# Side-chain requirements of a minibinder against a phosphohistidine phosphatase

The target, a phosphohistidine phosphatase from Oceanospirillales, had this sequence: MRLLLLRHGEAGFNAISDEQRSLTESGRLRVLQMLKAHQPLLEGVERIIHSPYLRTCQTSDLVREVKPVEMLSLSQLTPESPPQQVIDWLTQQPDAVLMLVTHQPLIGDLVSLLCAGNLSRPEPMLPGSMAVIELEFPAAGLGTLQHLVR

The starting design was a 64-residue minibinder: QSALWRALRRLAEDSEDLDEEDEERIEELAEKLRETGGSTPELNEEVVKLIKKRRRRRRRRRRQ

Modelled complex:
Amino acid sequence: MRLLLLRHGEAGFNAISDEQRSLTESGRLRVLQMLKAHQPLLEGVERIIHSPYLRTCQTSDLVREVKPVEMLSLSQLTPESPPQQVIDWLTQQPDAVLMLVTHQPLIGDLVSLLCAGNLSRPEPMLPGSMAVIELEFPAAGLGTLQHLVR
Amino acid sequence: QSALWRALRRLAEDSEDLDEEDEERIEELAEKLRETGGSTPELNEEVVKLIKKRRRRRRRRRRQ
């Protein structure tokens, strides 16, 4: 499985709740710029799975402008979700190439757990940055970080 | 095809760093997966052990 982990773009704080924070205009443009600059990395993506938060929905909409594929919301992709629950969910998926759109700290913990096999060094990921991991199987320590782009 | 089926197929196609018992186990696990129709925690654990064994032996071979 090739797994693409995208951290949502920069989001503003003018919102009634954390879940309703929207992407800033600069956050939107930087995500589009990154996706266009690295468009070959999107080859073969079958689905975009995103957190239910507005900023991850909006980031996923931007991905679809470059790679039009179906989107699905997944509650296990919220910032505070345990990374093992995401890994367990991945074991049940048919996708050969899959994109997850999520948040820190979860995204950094996923990279660390999949690639290093532990949570000791969460990957520092900027808003709108993307990690590409090659997984022999979705399990701790079986991942190889192929790309980290922004 | 599932992530588990793809992992088992890769193990069968690239088994140089696995012994005969492991190759027989790959076939047994493939049969069990066909019977269950899906992955289980037990099947996942067995496949992960085989992948890690192959990686350890491959690392040792490359250092020689």

The site comprised the target's M1, its L90–A96 stretch and its E136–L142 loop, faced by helices 1 and 3 of the binder. All structures and binding effects described here were computed, and none was measured in a laboratory. Each mutant was built from and compared with the reference, the best design up to that point and initially the starting one.

## Two helices around the target's F137

The first mutant combined A3→Y and R10→N in helix 1, where A3 had rested on the target's F137 and P138, and R10 on its E136. According to the prediction, the pair made the binder worse at holding the target. No reliable bound structure emerged, so crowding by tyrosine could not be distinguished from the loss of arginine's reach.

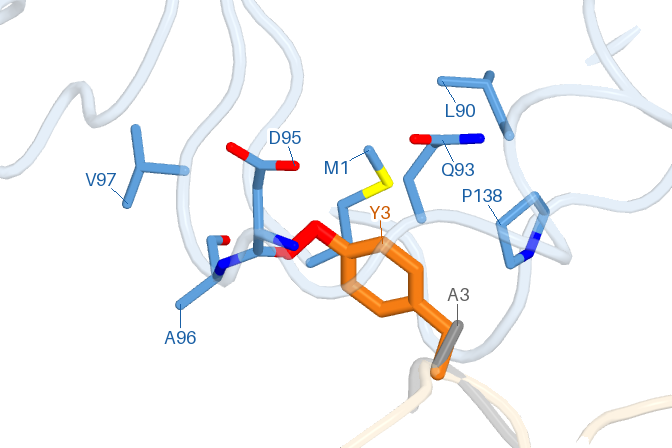
The A3→Y replacement near the target's M1, Q93 and P138, with the old side chain in gray, the new one in orange and target residues in blue. The close-ups each come from a single predicted structure, whose polar contacts are dashed; the text counts only contacts that most of the models share.

A3→P changed the same alanine, this time alongside E45→A in helix 3, whose glutamate had no persistent target contact. These replacements boosted predicted affinity, and the mutant became the reference. P3 retained the target's F137 and P138 and also reached T91 and Q93, while A45 stayed out of contact. Proline is readily accommodated in a helix's first turn and its compact ring plausibly filled this corner, although E45→A may have contributed indirectly.

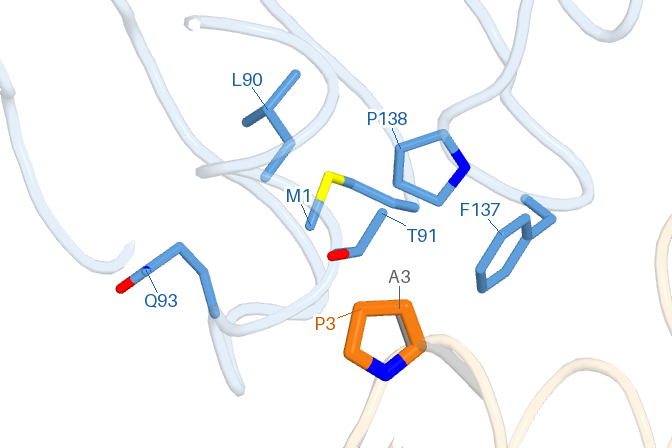
A3→P among the target's T91, Q93, F137 and P138.

In helix 3, N44→R replaced a residue lying against the target's F137, and R54→Q one that formed a salt bridge with its E136. Modelled engagement of the target waned sharply, and the binder could not be placed with confidence. Glutamine cannot supply the lost charge, and arginine may have been too long for position 44; either could have been responsible.

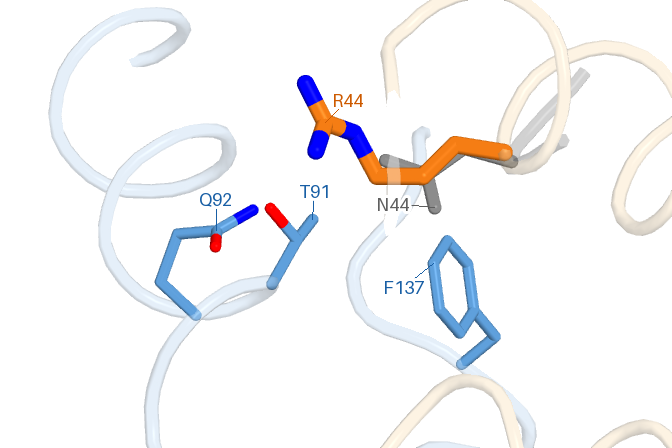
N44→R beside the target's T91, Q92 and F137.

L4→M and K52→R altered side chains that leaned on the target's F137 and L142, respectively. Following these replacements, the complex showed improved predicted binding, and both were carried forward. M4 stayed on F137, whereas R52 exchanged the L142 contact for a hydrogen bond to the backbone of the target's A140. The binder's N44 gained the target's T91 and its V47 gained F137, but contacts from P3 to Q93, A7 to F137 and S39 to Q92 lapsed. Arginine's ability to donate hydrogen bonds to an exposed loop offered one explanation, though the repacking may also have mattered.

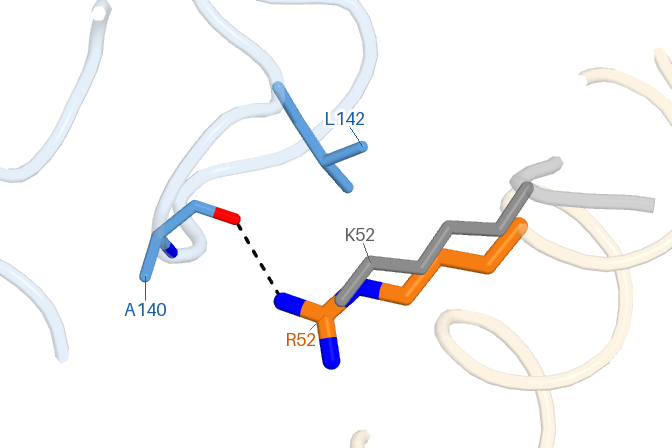
K52→R next to the target's A140 and L142.

P3→A removed the ring that touched the target's T91, F137 and P138, and R10→Q the arginine lying on its E136. Engineered into the reference, they loosened binding in the model. A3 no longer reached T91 and Q10 made no lasting contact, although the binder's A7 returned to F137. Both shorter side chains had apparently given up useful surface.

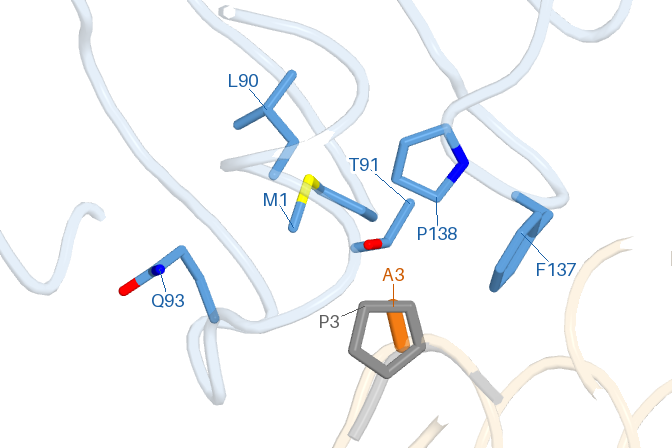
P3→A with the target's T91, F137 and P138.

## Along the E136–L142 loop and its neighbours

R52→M and R55→S were introduced together. The binder's R52 had bonded to the backbone of the target's A140, while R55 had formed a salt bridge with E136, a hydrogen bond to the G141 backbone and a packing contact with L142. The predicted consequence was greatly weakened binding. M52 settled on L142, but S55 held nothing steadily, and renewed contacts from P3 to the target's Q93 and A7 to its F137 did not compensate. The loop probably needed polar partners as well as hydrophobic cover.

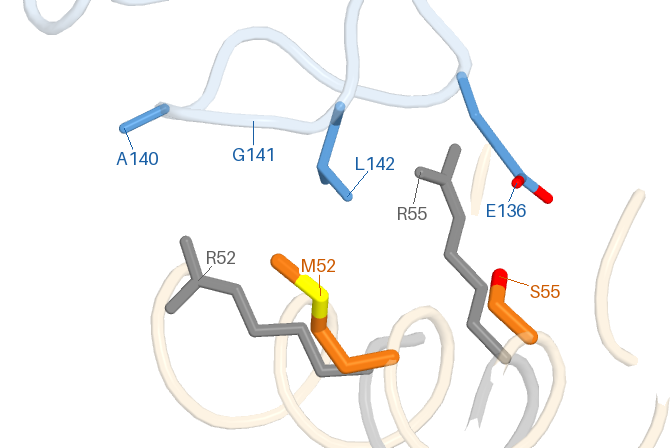
R52→M and R55→S along the target's E136, A140, G141 and L142.

P3→K and N44→D placed charges at positions that both touched the target's T91 and F137; in this reference, N44 also hydrogen-bonded to T91. The calculation indicated that the binder became far worse at holding the target, and it yielded no dependable arrangement of the complex. Burying either charge near an aromatic ring could have been costly, and aspartate lacks asparagine's side-chain hydrogen-bond donor.

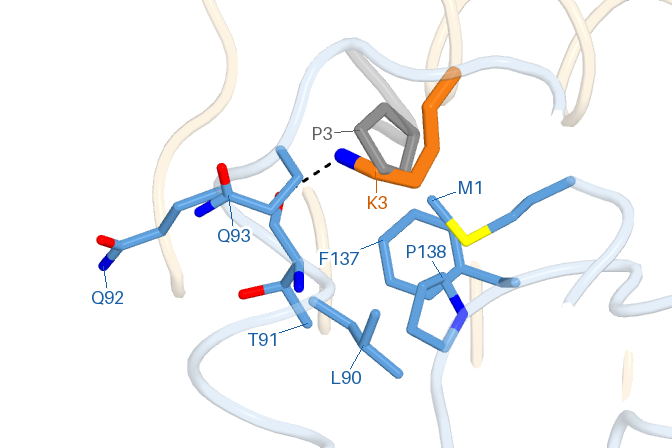
P3→K near the target's T91, Q93, F137 and P138.

The next mutant carried R6→V and V48→M. R6 had hydrogen-bonded to the backbone of the target's P94 and D95 and touched A96, while V48 sat against its F137 and L142. The combination severely compromised predicted affinity and left the binder's position uncertain. Valine's side chain cannot make those bonds, and methionine may have overfilled the space at 48, but the effects were not separated.

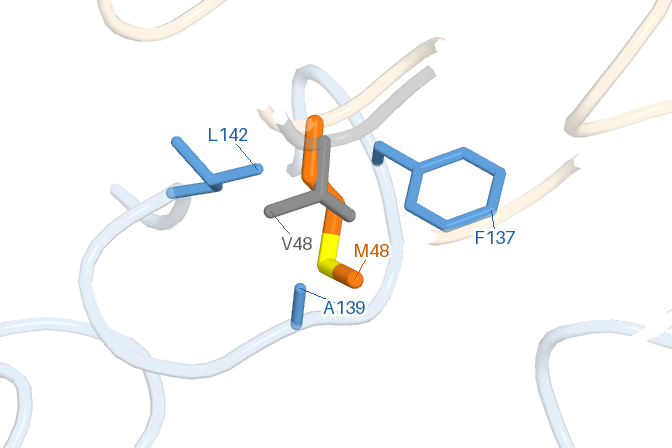
V48→M beside the target's F137, A139 and L142.

L11→M changed a residue with no regular target contact, and V47→L enlarged one that touched the target's F137. Predicted engagement persisted essentially unchanged, and the reference was retained. L47 remained on F137 and M11 stayed off the target. The binder's P3 regained Q93, while M4 lost F137 and R10 lost E136, suggesting that gains and losses roughly cancelled.

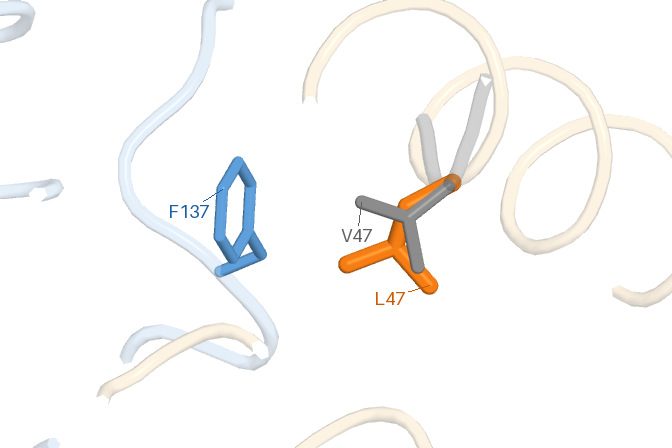
V47→L, from the mutant also carrying L11→M, against the target's F137.

R54→N and R55→T replaced the arginines paired with the target's E136, the latter also holding G141 and L142. Following the replacements, the modelled complex showed severely impaired binding. N54 lost steady contact, T55 only grazed E136, and the binder's R10 also left that glutamate. The binder's R58 formed a substitute salt bridge with it, yet this did not rescue the mutant. The placement of the positive charges, and R55's additional grip on the loop, therefore seemed important.

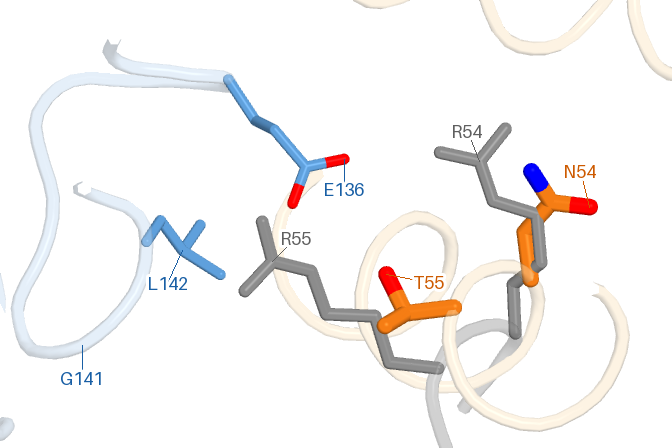
R54→N and R55→T facing the target's E136, G141 and L142.

V47→H put a polar ring in place of a valine on the target's F137, and I51→V shortened a residue lying across its E136 and L142. Built into the reference, the pair greatly loosened predicted binding, and no convincing complex was obtained. Histidine may have suited the nonpolar surface poorly, or the smaller valine may have left a gap.

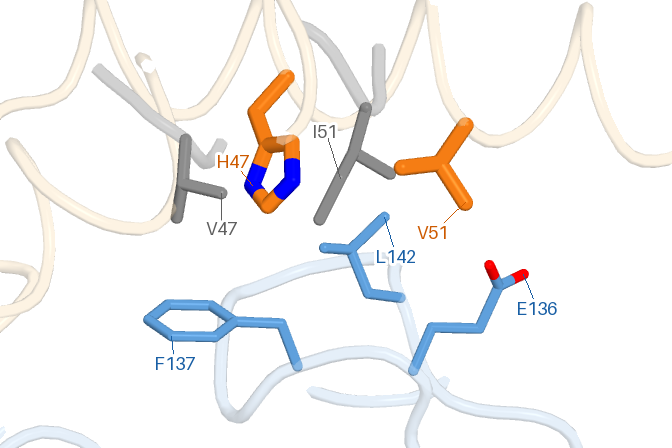
V47→H and I51→V near the target's E136, F137 and L142.

## The Q93–A96 rim and the flanks of F137

P3→H, at the position touching the target's T91, F137 and P138, was combined with R10→K, at the one resting on its E136. The computed consequence was much weaker binding. H3 kept F137 and P138, exchanged T91 for M1, and hydrogen-bonded to the backbone of Q93 and D95. However, the binder's R6 lost its own bond to D95, V47 left F137, and K10 scarcely reached E136. Histidine's new bonds may thus have come at the expense of established interactions.

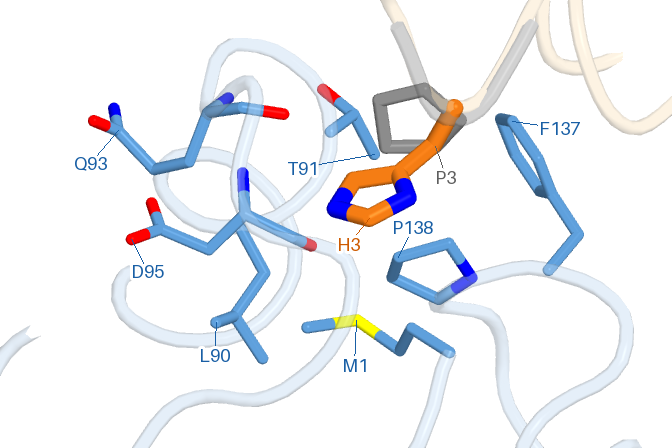
P3→H among the target's M1, Q93, D95, F137 and P138.

R6→K and R10→K conserved charge where helix 1 met the target's P94–A96 and E136, respectively. According to the prediction, they made the binder worse at holding the target. K6 kept only the D95 backbone bond and K10 merely brushed E136, although P3 gained the target's Q93 and I51 its F137. Charge alone appeared insufficient, perhaps because arginine's broad guanidinium group can span neighbouring acceptors and offers more packing surface.

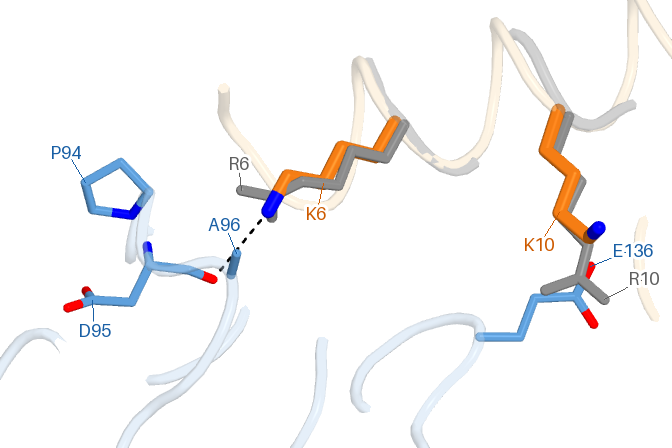
R6→K and R10→K with the target's P94, D95, A96 and E136.

R10→E reversed a charge beside the target's E136, while R55→V removed the side chain linking E136, G141 and L142. The two replacements heavily compromised expected affinity, with no trustworthy binding geometry. Repulsion between glutamates and the loss of R55's polar bonds were both plausible causes.

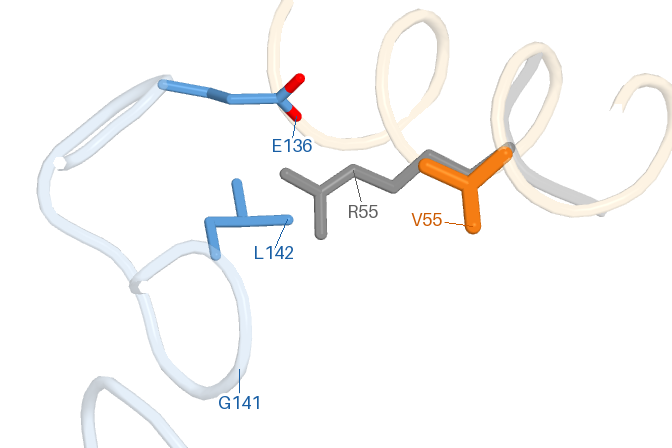
R55→V opposite the target's E136, G141 and L142.

Q1→N shortened a terminal residue that only skimmed the target's P94, and P3→L replaced the proline on its T91, F137 and P138. Engagement of the target waned in the model. N1 made no stable contact, but L3 preserved proline's partners and added M1. The binder's V48 gained the target's A139 while V47 lost F137. These contacts did not clearly explain the decline, though proline's rigidity may have been missed.

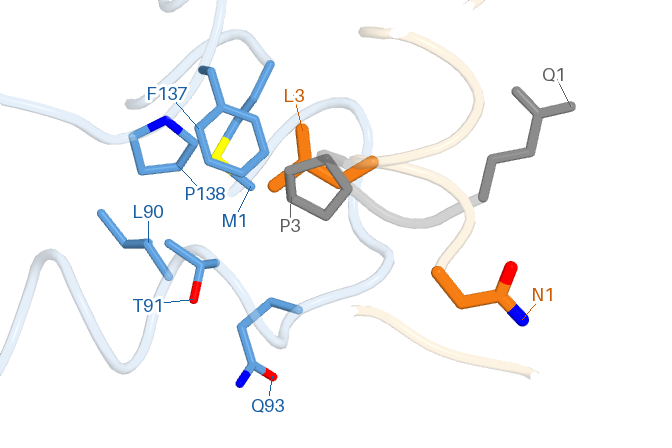
Q1→N and P3→L near the target's M1, T91, F137 and P138.

E31→R reversed a charge in helix 2 that had no sustained target contact, and V47→L again enlarged the valine on the target's F137. Following these replacements, the complex showed improved predicted binding, and the mutant became the reference. L47 stayed on F137, P3 regained the target's Q93 and A7 its F137, while N44 lost its packing against T91. R31 remained off the target. Because V47→L had made no net difference alongside L11→M, leucine could not take the credit alone; an indirect effect of R31 on charge or helix packing was possible.

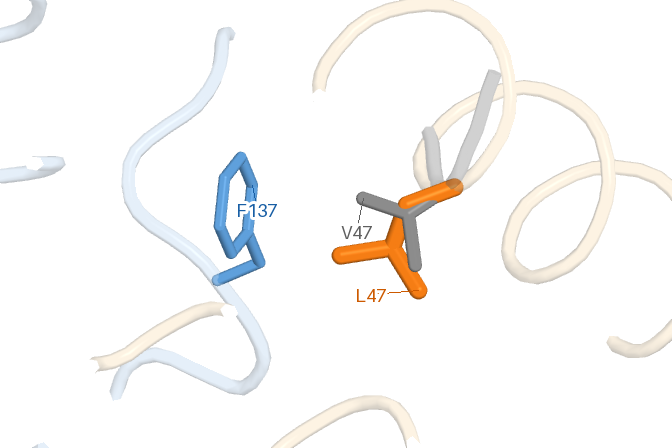
V47→L, from the mutant also carrying E31→R, beside the target's F137.

## The interface as a whole

The best design carried A3→P, L4→M, E31→R, E45→A, V47→L and K52→R. It was predicted to bind far better than the starting design, through a confidently modelled interface, and had this sequence: QSPMWRALRRLAEDSEDLDEEDEERIEELARKLRETGGSTPELNAELVKLIRKRRRRRRRRRRQ

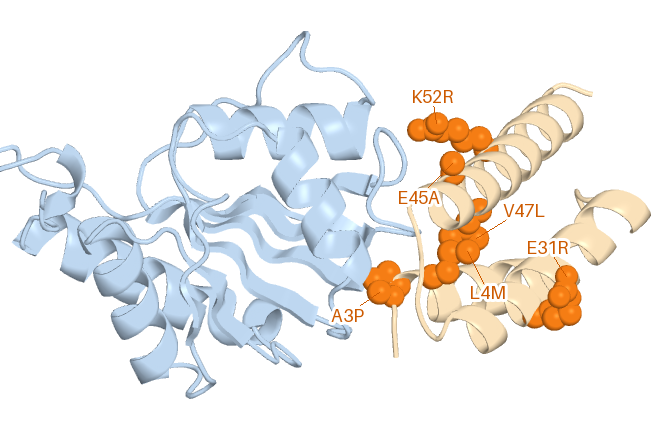
The final complex, with the target in pale blue, the binder in pale orange and side chains differing from the start as orange spheres.

Since replacements always came in pairs, preferences at single positions remained inferences. The predictions favored a largely nonpolar surface around the target's F137, supplied by the binder's P3, M4, A7, L47 and V48 and edged by the neutral N44, with V48 and I51 covering the target's L142. Position 3 fared best with compact proline, while position 47 accommodated valine or leucine.

Around this core, the models favored arginines: R6 for the target's P94 and D95 backbone, R52 for the A140 backbone, R10 and R54 for E136, and R55 for E136, G141 and L142 together. They argued against shortening or neutralizing these side chains, substituting lysine at 6 and 10, or placing an acid next to E136. They likewise disfavored mutants with bulkier residues at 3 or 48, a smaller one at 51, or charges or polar rings at positions 3, 44 and 47 around F137.